Scientist: The target is RNA 2',3'-cyclic phosphodiesterase from Bacillaceae.

Target sequence: MNTHYFIGIKIPSNLATSIVEARDTTNLHETHKILPVAEDLHITLYYLGQIEQNSVDQIIQSLDQNIDWKSFDLTTNGISHFGNNLTPRVVYTALKESESLTLLQEKVTRTISNYIEVDNRKEFNAHITIAKKWASKGLLSMENFPLESTTFKVTNISLFRVSPTNTPRYEELYIMHSGGG

Starting binder: NEEEEKEAEIERLVEQMFVLQQQLKILQRQIDQIRANNPPGDPAAEAAIAALQRILEAILAVYNPLSERYDDLVPADVAGGMSRAQKRYQRQ

Colleague: Every structure and outcome here is a computed prediction, with no binding measurements behind it.

Scientist: Binder Q86, in helix 3, has no steady contact with the target. Is the binder improved by Q86->E?

Colleague: It appears so in the prediction, and this variant becomes the template for further swaps. E86 forms a salt bridge with target R89, whose hydrogen bond to the binder backbone moves from V74 to G81. The charge pairing probably outweighs binder Y89 losing contact with target G83 and R89.

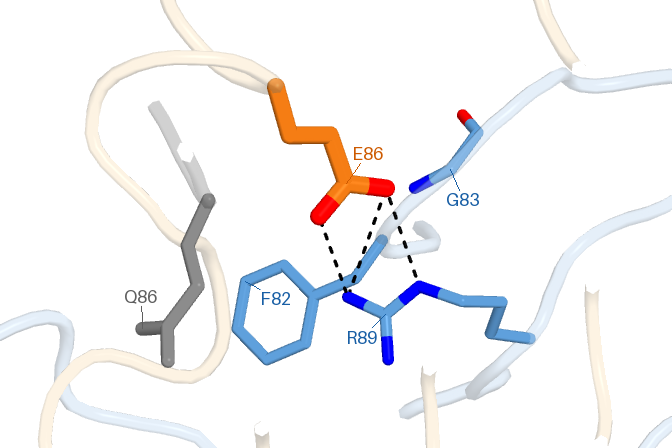
Q86->E near target F82, G83 and R89, with the old side chain gray, the new one orange and target residues blue. In every panel, a dashed line is a polar contact in that particular model; the text goes by what most predictions agree on, which may be fewer bonds.

Scientist: Binder L24, in helix 1, rests against target L139. Is L24->I neutral for binding?

Colleague: No, it's predicted to be detrimental, so L24 stays. I24 still touches target L139 and adds L86, so the contacts don't explain the loss. Isoleucine's branching near the backbone may suit this helix less well.

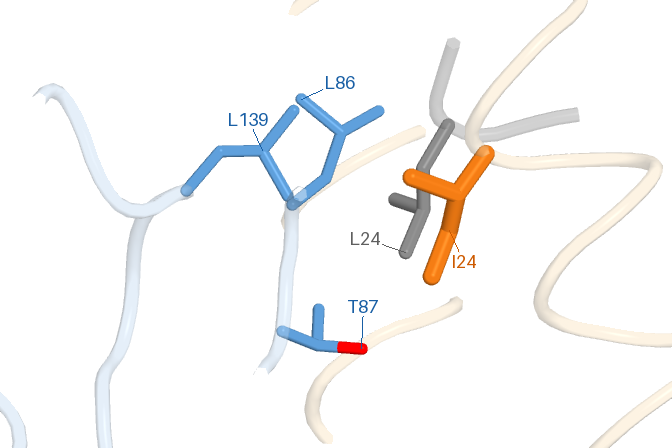
L24->I beside target L86, T87 and L139.

Scientist: In helix 2, binder L56 touches target L139, and binder Y70 touches target R89. With L56->Y and Y70->I, would the complex be more or less stable?

Colleague: Less stable, as modelled, so neither is kept. Both new residues retain those partners, but binder L24 and L60 lose target L139. Disturbing that hydrophobic cluster may cost more than new contacts elsewhere repay, though either swap could be responsible.

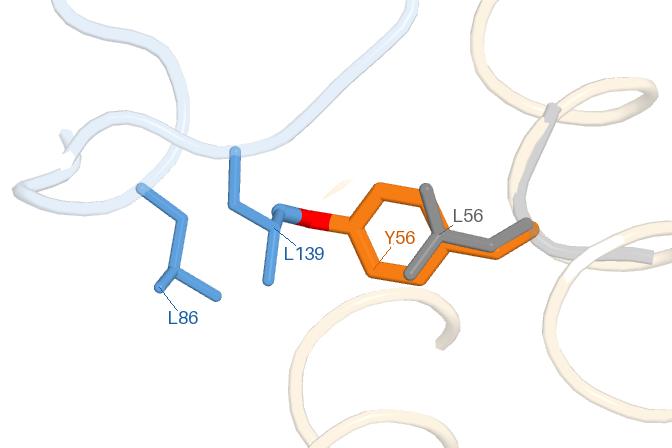
L56->Y beside target L86 and L139.

Scientist: Back at binder L24 and its contact with target L139, is the L24->T variant better, worse or the same as the template?

Colleague: Worse, by prediction. T24 only grazes target N84 and L86, the binder shifts, and its Q28 and L56 also come away from L139. Threonine is probably too small and polar to hold the cluster together.

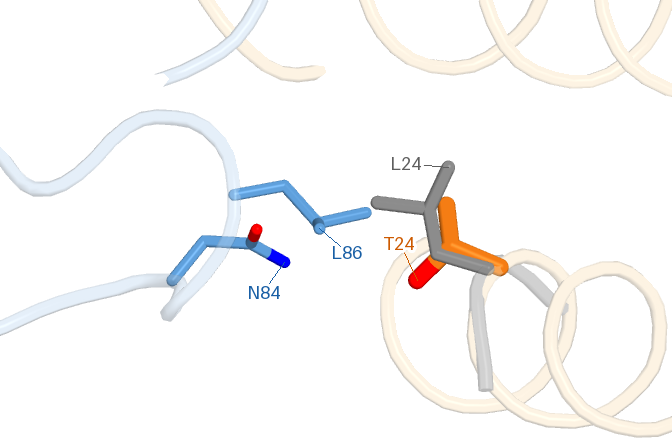
L24->T near target N84 and L86, with the old binder overlaid on the new pose.

Scientist: Binder V78, in a loop, lies against target Y47. Is the V78->E variant a weaker or stronger partner?

Colleague: Stronger, the prediction suggests, and it becomes the template. E78 keeps the Y47 contact and its backbone hydrogen bonds to target K122, while binder D77 gains a bond to target Y170. An acidic residue plausibly suits this basic neighborhood, although E78 makes no salt bridge.

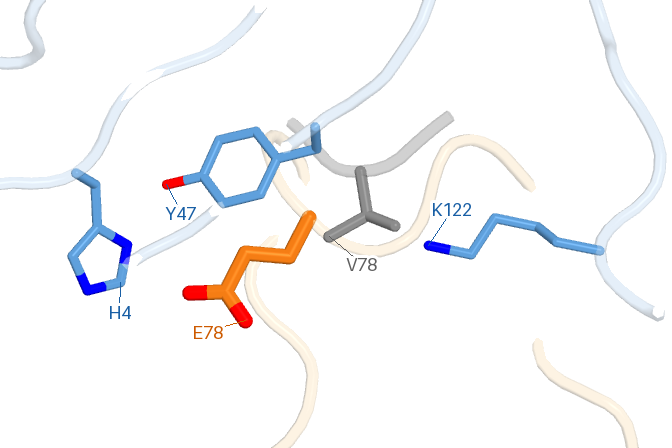
V78->E with target H4, Y47 and K122.

Scientist: Binder L24 touches target L139, while G81 in the binder's loop just brushes target F82, R89 and N125. Is binding gained or reduced with L24->Y plus G81->A?

Colleague: Predicted binding is reduced, so both are dropped. Y24 keeps target L139, reaches L86 and hydrogen bonds to N84 and T87. A81 skims target K122 and E123, and binder E78 loses its bond to K122. Tyrosine's bulk or the loss of glycine's flexibility could be the cost.

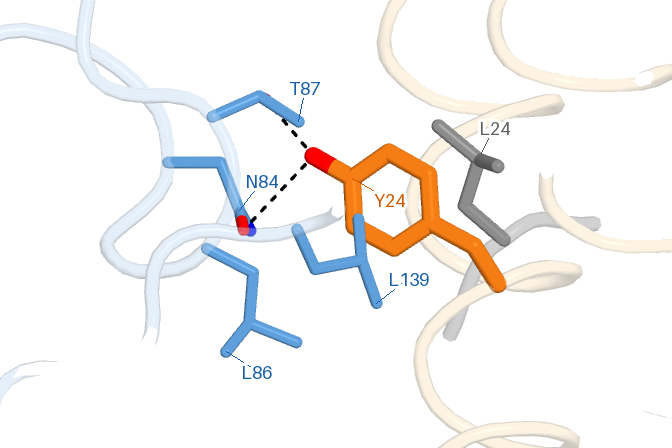
L24->Y among target N84, L86, T87 and L139.

Scientist: Binder N64, in helix 2, hydrogen bonds to target W134 and the backbone of S136. Is the binder improved by N64->W together with L24->H, at the contact with target L139?

Colleague: It appears not; predicted binding worsens greatly, and the template stays. The binder can't be placed reliably on the target, so there are no contacts to interpret, and this pair alone can't separate the swaps.

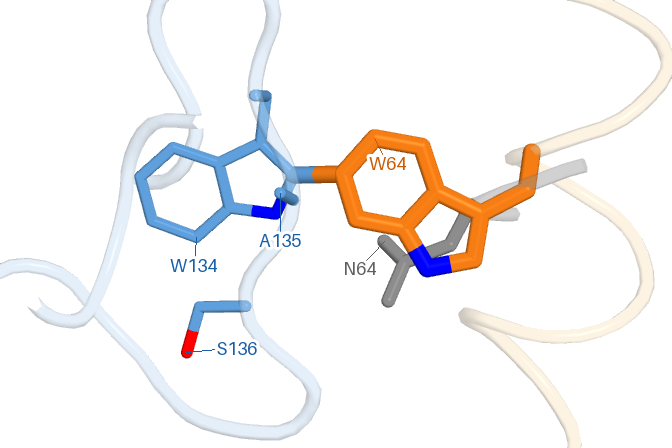
N64->W with target W134, A135 and S136.

Scientist: Binder K25, in helix 1, leans on target L86. Is K25->N a neutral change?

Colleague: No, it's computed to be detrimental and isn't kept. N25 hardly reaches target N84 and L86. Lysine's long hydrocarbon stretch probably covers that leucine better than a short amide can.

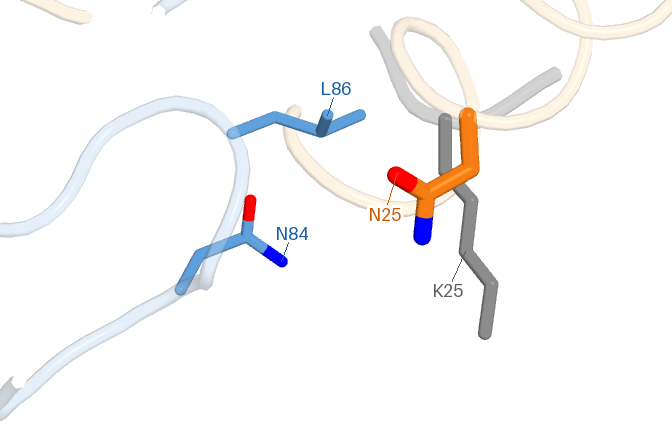
K25->N near target N84 and L86.

Scientist: Binder E86 has its salt bridge with target R89. If E86->Q restored the glutamine, would the complex be more or less stable?

Colleague: Less stable in the prediction, so E86 stays. Q86 finds no steady partner and binder E78 loses its bond to target K122, although the earlier contacts of binder V74 and Y89 return. Since glutamine and glutamate are similar in size, this again points to charge.

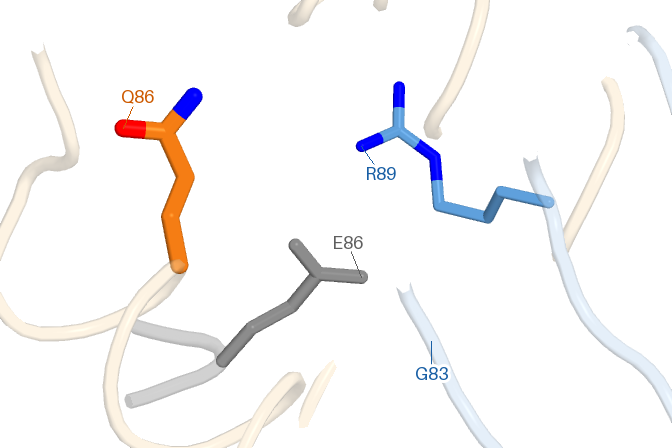
E86->Q near target G83 and R89.

Scientist: Take N64->W alone, replacing the binder asparagine that bonds to target W134 and S136. Is that better, worse or the same as the template?

Colleague: Far worse, as computed, even without a swap at position 24. W64 lies against target A135 and S136 but makes neither hydrogen bond. Binder L24 also loses target L139, and binder L60 loses target K137. The large ring probably disrupts a site suited to a compact polar group.

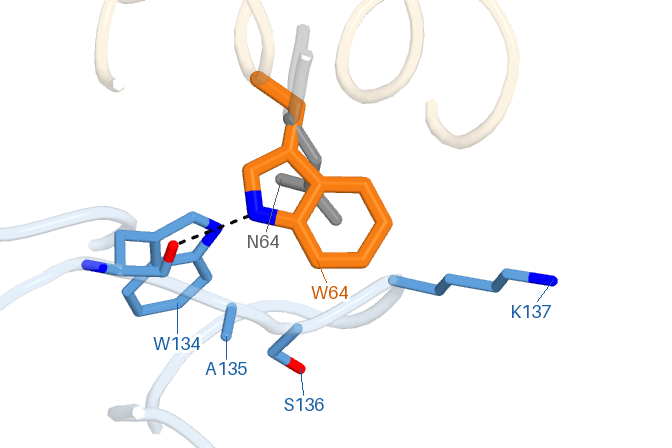
N64->W beside target W134, A135, S136 and K137.

Scientist: Binder K25 touches target L86, and binder L56 touches target L139. Do K25->H and L56->I make a weaker or stronger partner?

Colleague: Stronger, it appears from the model, and both enter the template. H25 keeps the L86 contact and adds hydrogen bonds to target N84 and N85. I56 holds on to L139, and binder E57 now meets target K137. A ring that both packs and hydrogen bonds is an appealing explanation, but neither swap is tested alone.

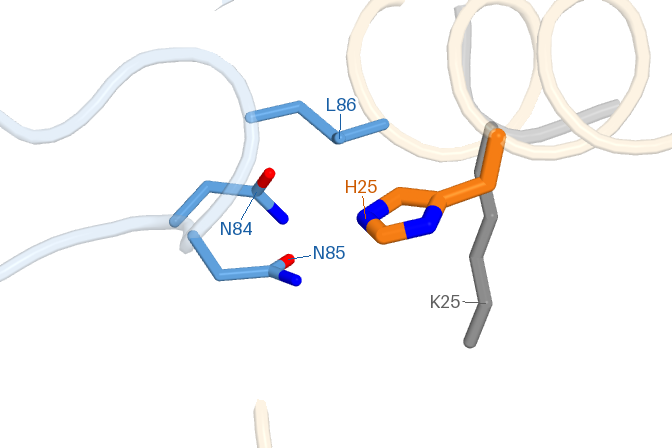
K25->H with target N84, N85 and L86.

Scientist: Binder Q21, in helix 1, touches target N84, while A79 in the binder's loop has no steady partner. Is binding gained or reduced with Q21->R and A79->Y?

Colleague: Sharply reduced, by prediction, so neither stays. R21 still touches N84, and Y79 only brushes target K122 and E123. Binder H25 loses both hydrogen bonds, which may outweigh new salt bridges elsewhere. The nearby arginine could be disturbing it, but the tyrosine can't be ruled out.

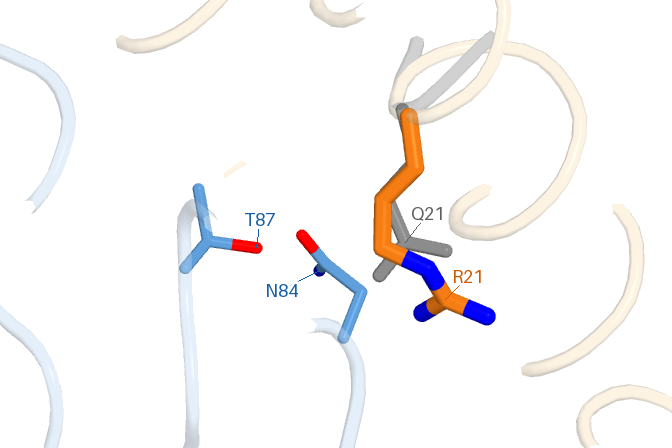
Q21->R near target N84 and T87.

Scientist: In this template, binder N64 still bonds to target W134 and S136. Is this version improved by N64->W?

Colleague: It appears not; modelled binding again falls steeply, and N64 stays. W64 contacts target K33 and A135 and bonds to the backbone of W134, but the S136 bond is gone. Those contacts apparently can't replace asparagine's pair of bonds.

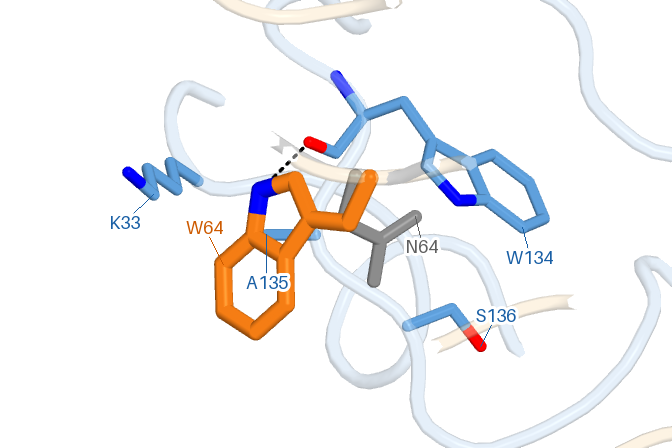
N64->W among target K33, W134, A135 and S136.

Scientist: Is Q21->E, where the binder touches target N84, neutral for binding?

Colleague: Yes, about neutral in the prediction, so the template keeps Q21. E21 makes the same contact, probably because it has much the same shape. Salt bridges appear from binder E3 and D71 to target R121 and R89, respectively, without a clear benefit.

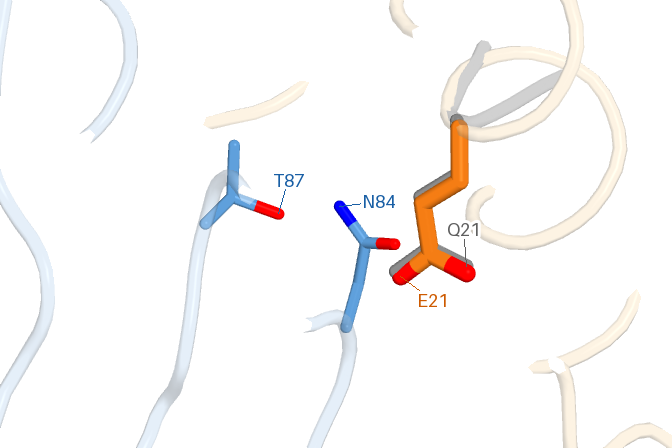
Q21->E near target N84 and T87.

Scientist: If L24->Y alone went in, where the binder meets target L139, would the complex be more or less stable?

Colleague: Much less stable, as modelled, so L24 stays. Y24 touches target L86, T87 and L139, but binder I56 loses L139, binder H25 loses its bond to target N85, and binder E57 leaves target K137. The bigger ring seems to gain contacts at its neighbors' expense.

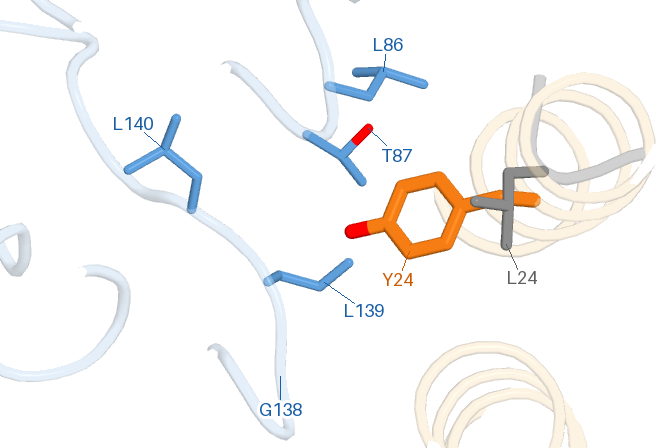
L24->Y among target L86, T87, G138, L139 and L140.

Scientist: In helix 2, binder L60 lies across target K137, G138 and L139, while binder D71 only grazes target R89, K133 and W134. Is L60->T with D71->H better, worse or the same?

Colleague: Far worse, by prediction, and both are dropped. T60 touches K137 and bonds to its backbone but gives up G138 and L139, and binder Q28 loses L139 too. H71 rests against K133. Lost hydrophobic coverage may matter, as may removing an acid near basic residues.

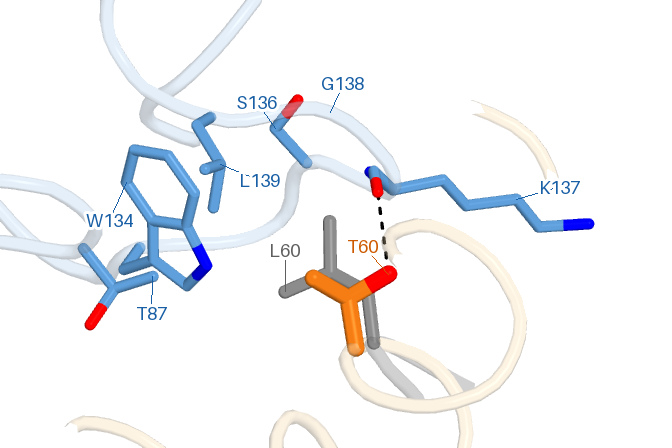
L60->T with target W134, S136, K137, G138 and L139.

Scientist: Binder Y70 lies against target R89, and binder E86 pairs with its charge. Is the variant with Y70->F and E86->M a weaker or stronger partner?

Colleague: Weaker, the model suggests, so the template stands. Both new residues touch R89, and M86 also meets target F82, but the E86 salt bridge is gone, as is binder D77's bond to target Y170. That fits the earlier preference for glutamate, though tyrosine's missing hydroxyl could contribute.

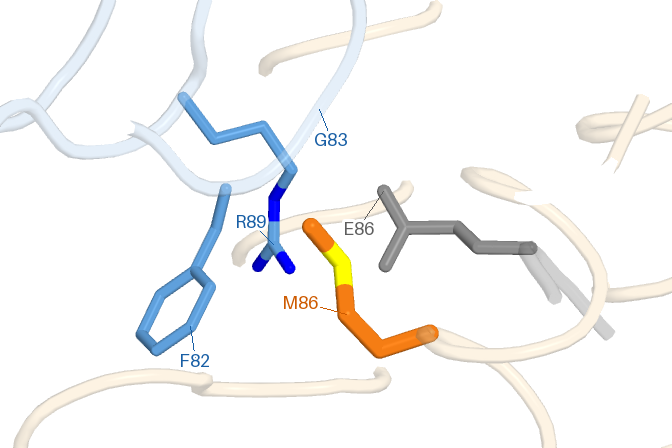
E86->M near target F82, G83 and R89.

Scientist: Binder L60 spans target K137 through L139. Is binding gained or reduced with L60->S alone?

Colleague: Predicted binding is reduced, so L60 stays. Like threonine, S60 touches K137 and bonds to its backbone but no longer reaches G138 or L139. One hydrogen bond apparently doesn't repay the loss of leucine's broad packing.

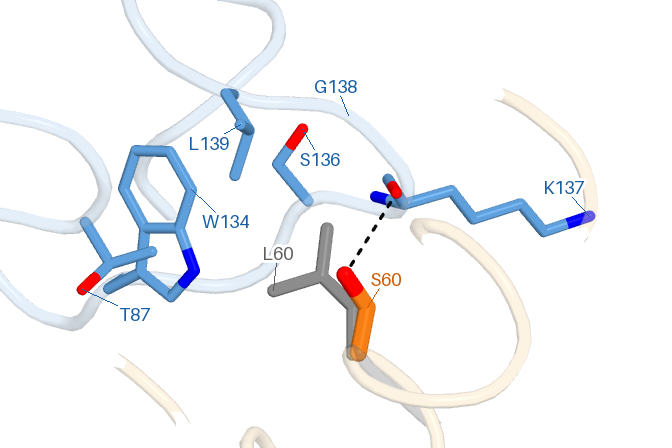
L60->S with target W134, S136, K137, G138 and L139.

Scientist: Which design comes out best overall?

Colleague: The template carrying Q86->E, V78->E, K25->H and L56->I. It is predicted to be a far better binder than the start, with a confidently modelled interface.

Its sequence: NEEEEKEAEIERLVEQMFVLQQQLHILQRQIDQIRANNPPGDPAAEAAIAALQRIIEAILAVYNPLSERYDDLVPADEAGGMSRAEKRYQRQ

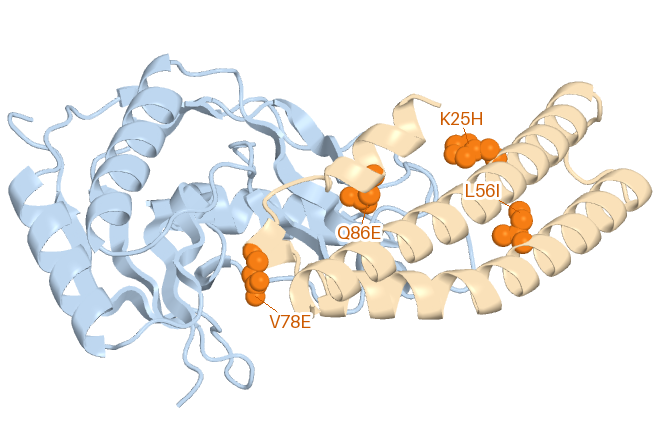
The whole final complex, with the target pale blue, the binder pale orange and side chains that differ from the start as orange spheres.

Scientist: So what does this target want from a binder?

Colleague: The predictions favor aliphatic side chains fitted around target L139: leucine at binder positions 24 and 60, with isoleucine or leucine at 56. Beside them, they favor a compact asparagine at 64 that bonds to target W134 and S136. Binder position 25 should reach target L86, and histidine there, favored together with I56, also bonds to target N84 and N85. Binder position 21 accepts glutamine or glutamate.

They also favor acids facing the target's basic surface: glutamate at binder position 86 for target R89, and at 78 near target Y47 and K122. The best design also pairs binder E68 with target K33, and binder D77 with target K132 and R169, though no swap tests those.

They disfavor tryptophan at binder position 64, small polar residues at 60, asparagine at 25, losing the charge at 86, and replacing L24, even with isoleucine. Extra contacts at one residue are a poor guide when its neighbors lose theirs.